The target was a Nudix hydrolase domain-containing protein from Halobacteria, and the binder was a 68-residue miniprotein.

Target sequence: MTEFESVAAKVDSHAAVGITNDDGEVLLMNDGSHGWTLIAFPVDPTEDWTAVTRQEAESLLDVTVVLERIETVRRIDFHPESDNDQRFSIYHVIFNASIEGDVVVAESETTTDEDLTLKWFDSVPDNQEDEVADDIERFLEA

Starting binder: LNEKLINEIVKKIIEIKKEKGINYPISIQIEEVEEDIVLFIIENKKTGEKRSVILPEEEVIKELEEIL

The two are predicted to dock like this:
Amino acid sequence: MTEFESVAAKVDSHAAVGITNDDGEVLLMNDGSHGWTLIAFPVDPTEDWTAVTRQEAESLLDVTVVLERIETVRRIDFHPESDNDQRFSIYHVIFNASIEGDVVVAESETTTDEDLTLKWFDSVPDNQEDEVADDIERFLEA
Amino acid sequence: LNEKLINEIVKKIIEIKKEKGINYPISIQIEEVEEDIVLFIIENKKTGEKRSVILPEEEVIKELEEIL
């Protein structure tokens, strides 16, 4: 993926999944650019949010994923300083999800030669933005 | 749990947020109590206020419109 394509994806609506295990850990991803975050995907708001999110998560994790509830629906507004007639919003949706099967995860925090690493965490990773840390922490309280 | 219903709820919340300018984060939990009857829980995550109701699954979207 080019840097331009990665930046363009940041301005799109996104869905994320919070997946926990019986030890109270949360499954996070690291793509080498954003540190450890919830597993997330861009979603066109006109699409089927749950189907797209489930399919993308299953493709990433290679296990069955079940979306169980809506943890957060959040609106983010953009208003350029030029104050054009164009104002737009994106939406972030976070689902609680469960998996059926075992996910292959990294034994260390070092990213692979691939762009993306998965790991179970029992605490919020260091050096996260407050909003990201809050999103992760909600899954550690369960 | 019905994935189609969850998607309808997400889309409805987005619609209402757009129409009414609602910016606070919302969480939803739905649990089946009996066939076609669910426990519906909605939370305003900014204030921590929750509302729960037991109702027919088919009435969840209407209840959401009344709450928001």
């Amino acid at each position: 993926m080019t840097e331009f394509e990665s930046v363009a994806a940041k301005v799109d609506s996104h869905a994320a999944v919070g997946i926990t295990n019986d030890d109270g850990e949360v499954l996070l991803m690291n793509d080498g650019s954003h540190g450890w975050t919830l597993i997330a995907f861009p979603v066109d708001p006109t699409e089927d949010w749950t189907a797209v999110t489930r399919q993308e998560a299953e493709s990433l994790l290679d296990v069955t994923v079940v979306l169980e509830r809506i943890e957060t629906v959040r609106r983010i507004d953009f208003h350029p300083e030029s104050d054009n007639d164009q104002r737009f919003s994106i939406y972030h949706v976070i689902f609680n999800a469960s998996i059926e099967g075992d996910v292959v995860v990294a034994e260390s925090e070092t990213t692979t030669d691939e762009d993306l690493t998965l790991k179970w965490f029992d605490s919020v990773p260091d050096n996260q933005e407050d909003e990201v840390a809050d999103d992760i922490e909600r899954f550690l309280e369960a | 749990l019905n994935e189609k219903l969850i998607n309808e709820i997400v889309k409805k919340i987005i619609e209402i947020k757009k129409e009414k300018g609602i910016n606070y984060p919302i969480s939803i939990q739905i649990e089946e109590v009996e066939e076609d009857i669910v426990l519906f829980i909605i939370e305003n995550k900014k204030t921590g206020e929750k509302r729960s109701v037991i109702l027919p699954e088919e009435e969840v979207i209407k209840e959401l419109e009344e709450i928001l």

The binder laid its first helix over a hydrophobic patch formed by the target's Trp49, Ile70, Val73, Tyr91, Val93 and Phe95, while its first strand paired with the target backbone at Ile70 and Val73. Charged target residues, including Arg54, Glu71, Arg75 and Arg138, lined the rim. Below, residues numbered 46 or higher are the target's, and the rest are the binder's unless stated otherwise.

All structures and outcomes here were computed from models of the interface, not measured.

## Trial 1

With I6M/K17Y/I26V/Q29N, predicted affinity rose sharply, and this design became the parent. Lys17 had contacted Val73 and Arg75; Tyr17 added packing on Arg74 and Tyr91 and a hydrogen bond to the Val73 backbone. Met6 kept Ile70 but traded Thr50 and Phe95 for Leu67, Glu68 and Arg69. Val26 preserved the strand pairing, while Asn29 lost a hydrogen bond to Arg69. The broad, hydrogen-bonding tyrosine was a plausible contributor, though it was not tested alone.

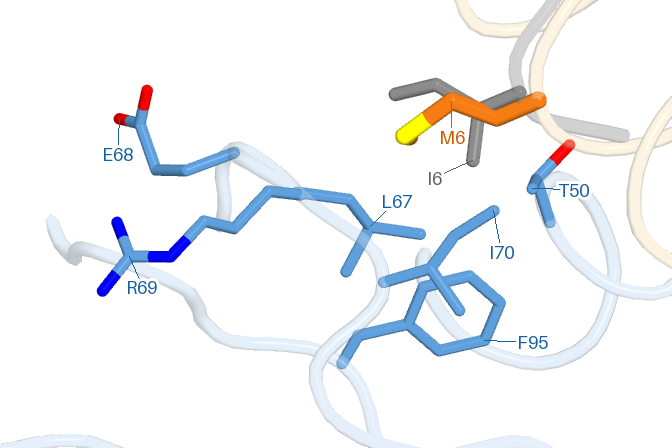
I6M beside target Leu67, Ile70 and Phe95, with the old side chain gray, the new one orange and target residues blue. Each close-up shows one of several predicted models, with close polar atoms joined by dashes; the text counts only contacts that most of the models share.

## Trial 2

V10I/I30L/E34K/K45L was predicted to be tolerated, with no clear gain, so the parent stayed. Ile10 met the same hydrophobic residues as valine, and positions 30 and 34 made no lasting target contact. Leu45 gave up lysine's bonds to Glu71 and Thr72 but removed a positive charge near Arg138, effects that may have cancelled.

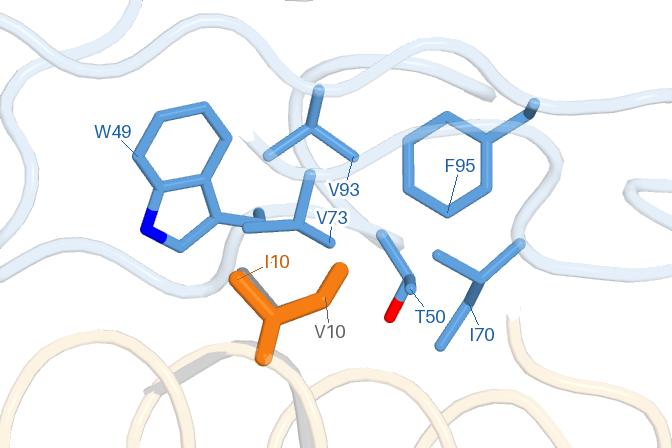
V10I among target Trp49, Ile70, Val93 and Phe95.

## Trial 3

K18D/E19R/Y24T was expected to enhance affinity and was carried forward. In the first helix, Lys18 had simply rested against Tyr91. Asp18 hydrogen-bonded to it and formed a salt bridge with Arg75, suggesting that an acid suited this positive rim. Positions 19 and 24 had little or no target contact before or after.

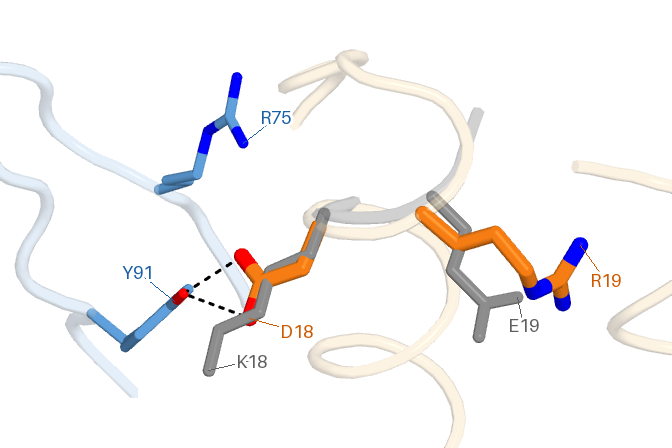
K18D and E19R with target Arg75 and Tyr91.

## Trial 4

E3D/N7Q/I22W came out behind in the prediction and was dropped. The shorter Asp3 kept the salt bridge to Arg54 but no longer packed against it, and Trp22 only grazed Arg75. Gln7 added packing on Trp49, while Lys11 lost that contact and its hydrogen bonds to the Thr46 and Glu47 backbone. The longer amide may have displaced its helical neighbour.

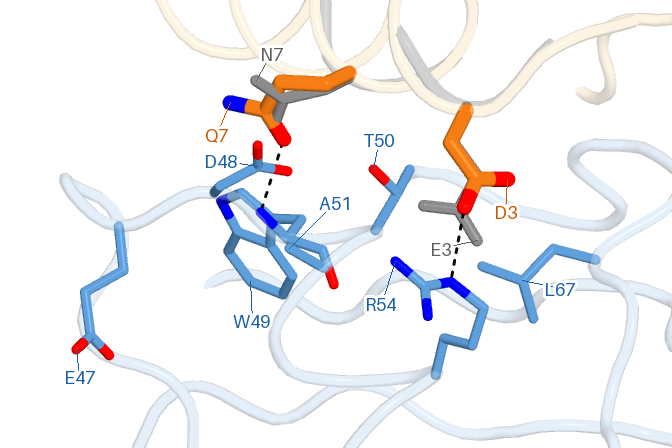
N7Q and E3D near target Asp48, Trp49, Thr50 and Arg54.

## Trial 5

Predicted affinity fell steeply with Y17Q/I22E/P25E/K45Y, leaving the parent in place. Gln17 lost almost all of tyrosine's contacts, and Tyr45 exchanged Glu71 and Thr72 for Arg138. Glu25, in the loop before the first strand, gained salt bridges to Arg74 and Arg138 but sat near Asp135; Glu22 made a backbone hydrogen bond to Arg75. These additions apparently could not offset the losses.

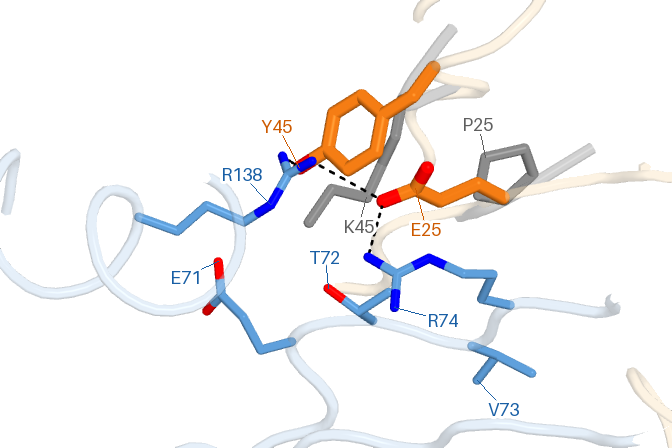
K45Y and P25E near target Glu71, Thr72, Arg74 and Arg138.

## Trial 6

E3R/N7Q/I13P/V26I was predicted to be severely damaging and was discarded. The variant could not be placed reliably on the target, so any explanation rested on chemistry alone. Arg3 put a positive charge where glutamate had paired with Arg54, and proline, a helix breaker, replaced the isoleucine that had packed on Val73.

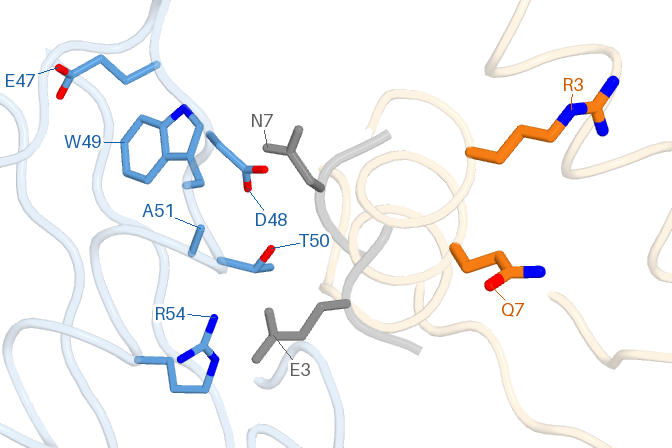
E3R and N7Q laid onto the parent's pose, near target Trp49, Thr50 and Arg54.

## Trial 7

L1M/D18A/E43Y left predicted affinity about level, and the parent was retained. The N-terminal Met1 settled against Arg69. Ala18 lost the bonds to Arg75 and Tyr91, and Tyr43, on the second strand, lost the salt bridge to Arg138. Neither acid therefore appeared indispensable, although new packing may have masked a cost.

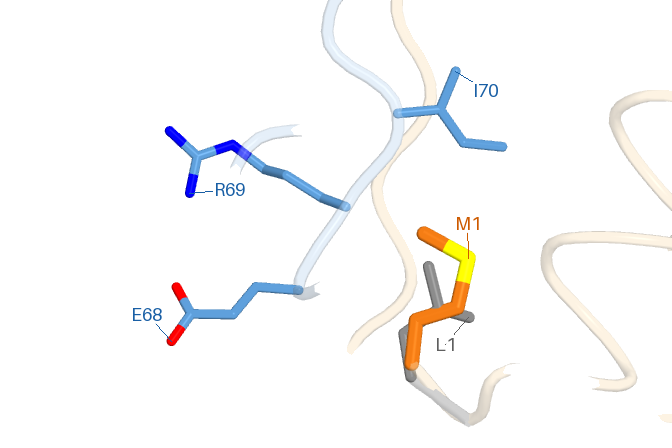
L1M beside target Glu68, Arg69 and Ile70.

## Trial 8

V10T/D18P/V26I was expected to be a much weaker binder and was not kept. Thr10 brought a hydroxyl into the hydrophobic patch and lost Ile70 and Phe95. Pro18 shed the same bonds as the tolerated alanine but may also have distorted the helix. Ile26 kept the backbone pairing with Val73.

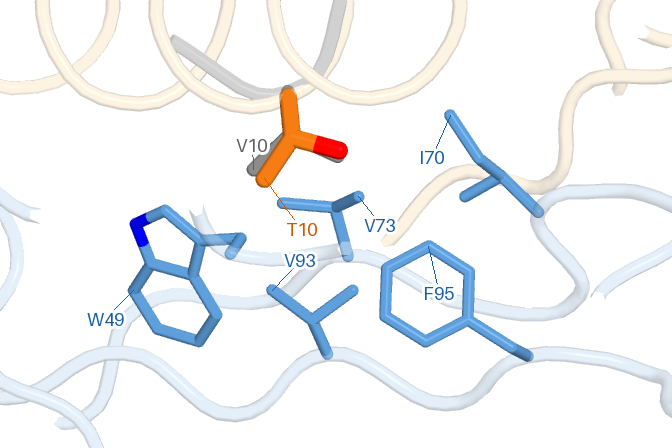
V10T among target Trp49, Ile70, Val93 and Phe95.

## Trial 9

Y17L/E43W/K45N came out far behind in the prediction, so the parent stood. Leu17 still touched Val73 and Arg75, but lost Arg74, Tyr91 and the hydrogen bonds, suggesting that hydrophobicity alone could not replace tyrosine. Trp43 forfeited the Arg138 salt bridge, and Asn45 bonded to Arg138 instead of Glu71 and Thr72.

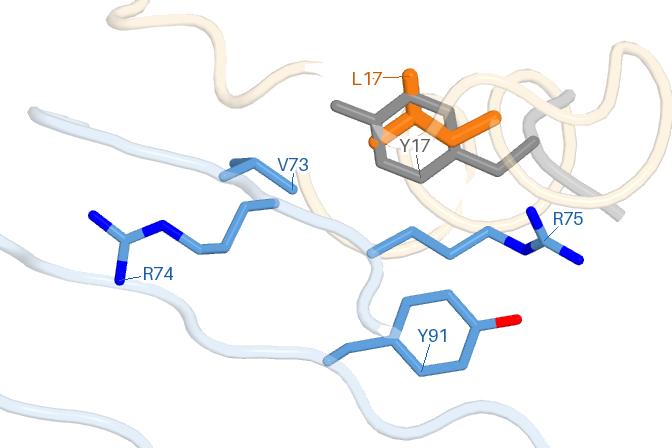
Y17L beside target Val73, Arg74, Arg75 and Tyr91.

## Trial 10

N7R/I14A/N29Y was expected to reduce affinity greatly and was set aside. Arg7 gained a salt bridge to Asp48 but lost asparagine's hydrogen bond to the Trp49 backbone, and Lys11 again let go of Thr46 and Glu47. The small Ala14 no longer reached Trp49, probably leaving a gap, while Tyr29 only brushed Arg69.

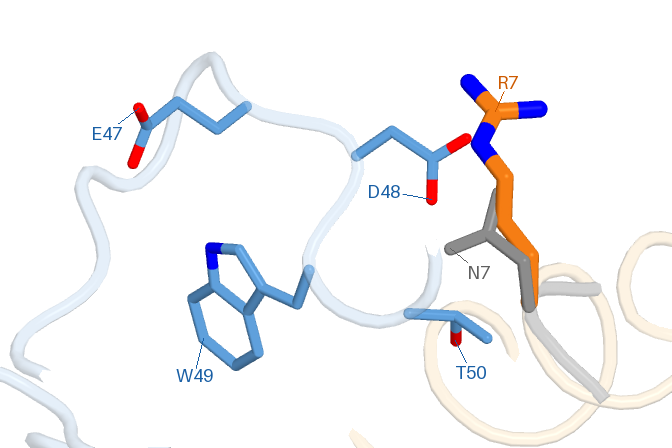
N7R near target Asp48, Trp49 and Thr50.

## Trial 11

With N7S/I14K/V26P, predicted affinity dropped substantially, and the parent was unchanged. The binder shifted on the target. Ser7 bonded to Asp48 instead of the Trp49 backbone, and Lys14 placed a charge against Trp49 and Tyr91. Pro26, lacking a backbone NH, lost the pairing with Val73, a plausible cause of the shift.

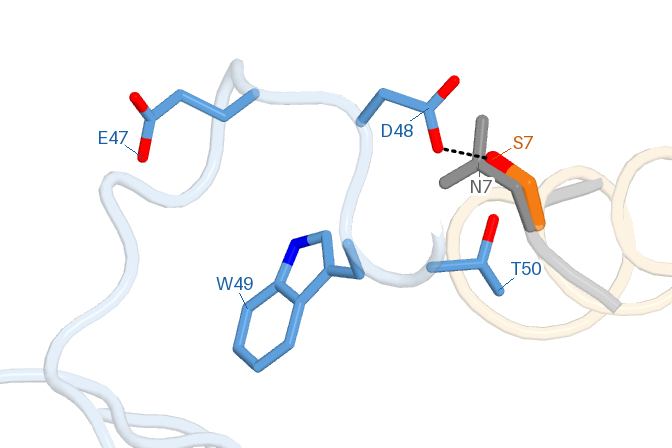
N7S near target Asp48, Trp49 and Thr50.

## Trial 12

V10I/K11H/K45H was predicted to be advantageous and became the new parent. Ile10 kept valine's partners. His11 retained Trp49 and the Glu47 backbone bond, and packed on Thr46 rather than bonding to it. His45 lost the Glu71 salt bridge and the Thr72 hydrogen bond, but held the Glu71 backbone and hydrogen-bonded to Arg138, as Ser27 now did. A largely neutral ring probably suited that arginine better than lysine had, though no edit was isolated.

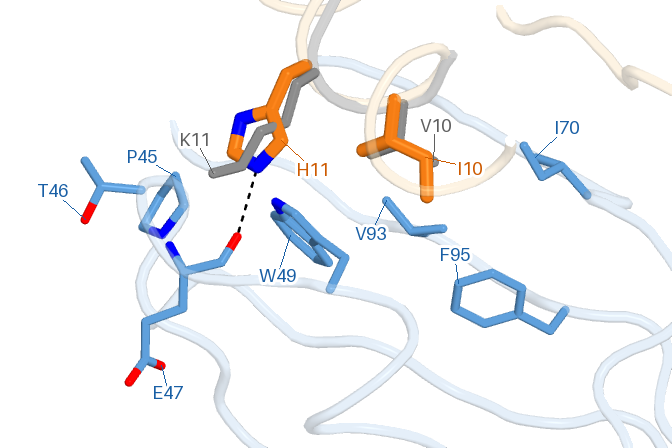
V10I and K11H with target Thr46, Glu47, Trp49, Ile70 and Phe95.

## Trial 13

N7Q/Y17F/E43D was expected to be a weaker binder and was dropped. Without tyrosine's hydroxyl, Phe17 kept its packing on Val73 and Arg75 but lost Arg74 and the hydrogen bonds. Gln7 gained backbone hydrogen bonds, yet His11 lost its packing on Thr46 and Trp49, echoing trial 4. Asp43 preserved the Arg138 salt bridge.

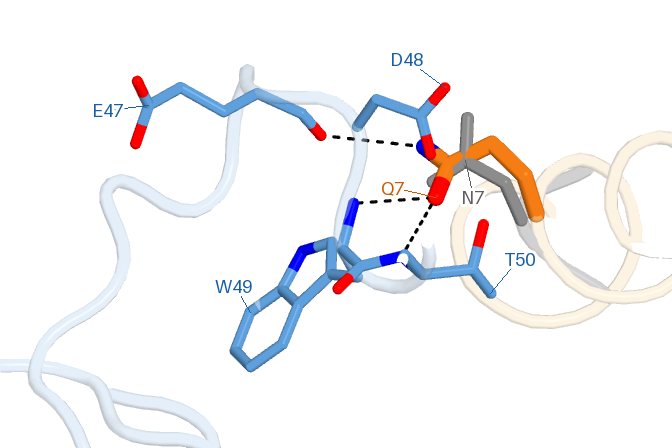
N7Q beside target Glu47, Asp48, Trp49 and Thr50.

## Trial 14

N7Q/I14F/Y17L/N29Q was predicted to be highly damaging and was not adopted. Phe14 extended isoleucine's contacts to Val73 and Val93, but Leu17 held only Arg75 and Gln29 left Arg69. With Gln7 present, His11 again lost Trp49. Extra bulk at position 14 did not rescue the combination, and its own effect remained unknown.

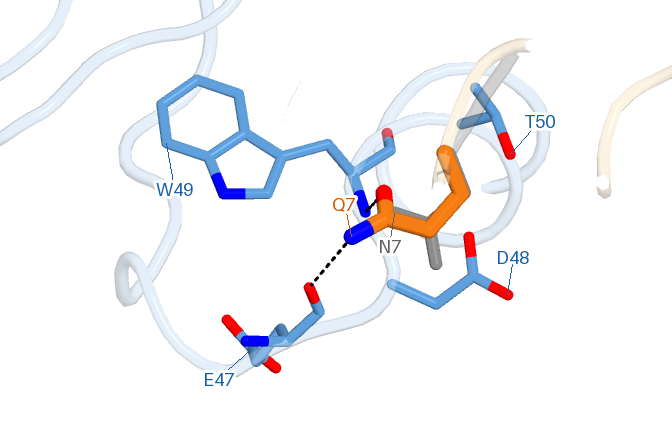
N7Q with target Glu47, Asp48 and Trp49.

## Trial 15

Predicted affinity fell with L1Y/N23D/E43I, so the parent remained. Tyr1 gained a backbone hydrogen bond to Glu68, but Asp23 slipped away from Arg75 despite its complementary charge. Ile43 and Ser27 both lost Arg138. Since losing Glu43 had been tolerated in trial 7, that salt bridge alone was an incomplete explanation.

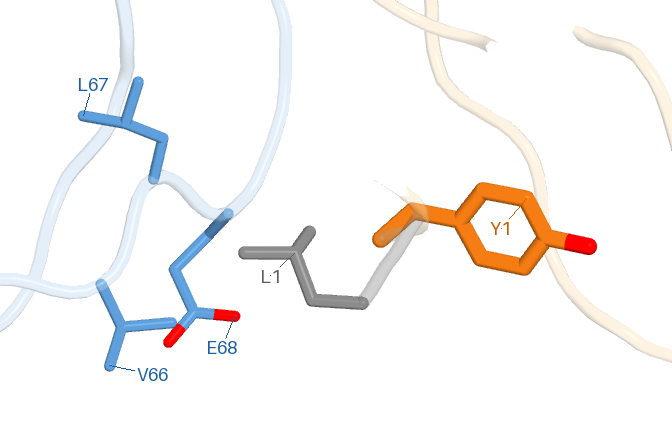
L1Y beside target Val66, Leu67 and Glu68.

## Trial 16

L1S/I10A/V26T came out behind in the prediction and was not kept. Ala10 retained only Trp49, losing Ile70, Val93 and Phe95, and probably underfilled the patch. Ser1 drifted off the target, while Thr26 maintained the strand pairing. Farther along the helix, Tyr17 lost Arg74 and its Val73 hydrogen bond, and Asp18 lost its salt bridge.

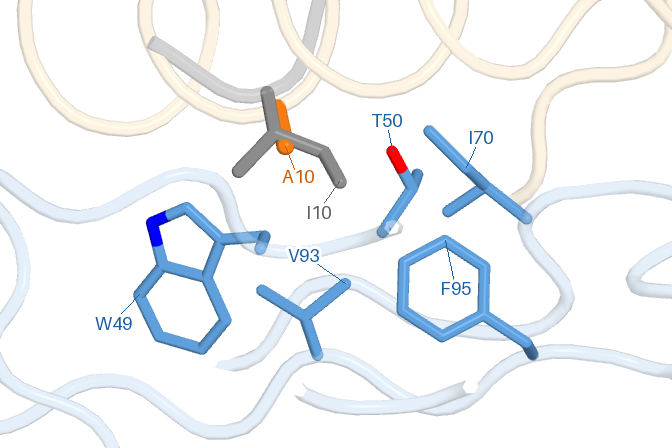
I10A among target Trp49, Ile70, Val93 and Phe95.

## What the target wants

The best design came from trial 12 and combined the edits of trials 1, 3 and 12. It had a confidently modelled interface and was expected to be a much stronger binder than the start.

Final binder: LNEKLMNEIIHKIIEIYDRKGINTPVSINIEEVEEDIVLFIIENHKTGEKRSVILPEEEVIKELEEIL

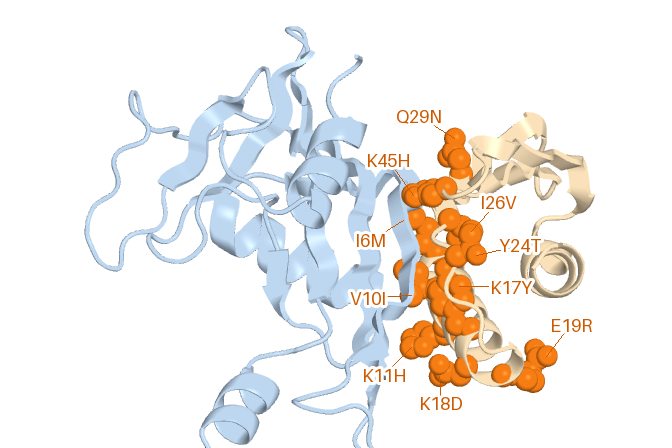
The final complex, with the target pale blue, the binder pale orange and side chains that differ from the start as orange spheres.

Because edits came in groups, these preferences were inferences. The predictions favored a hydrophobic helix face, with methionine at 6, valine or isoleucine at 10 and isoleucine at 13 and 14, covering the target from Trp49 to Phe95. They favored tyrosine at 17 against Val73 and Arg75, since every variant replacing it fell behind, and intact backbone pairing through Val26 and Ile28.

At the rim, they favored Glu3 facing Arg54, Asn7 on the Trp49 backbone, His11 by Thr46 and Glu47, and His45 beside Arg138, with Asp18 and Glu43 appearing more replaceable. They disfavored small or polar side chains at 10 and 14, prolines in the helix or pairing strand, and new salt bridges gained at the expense of packing or backbone hydrogen bonds.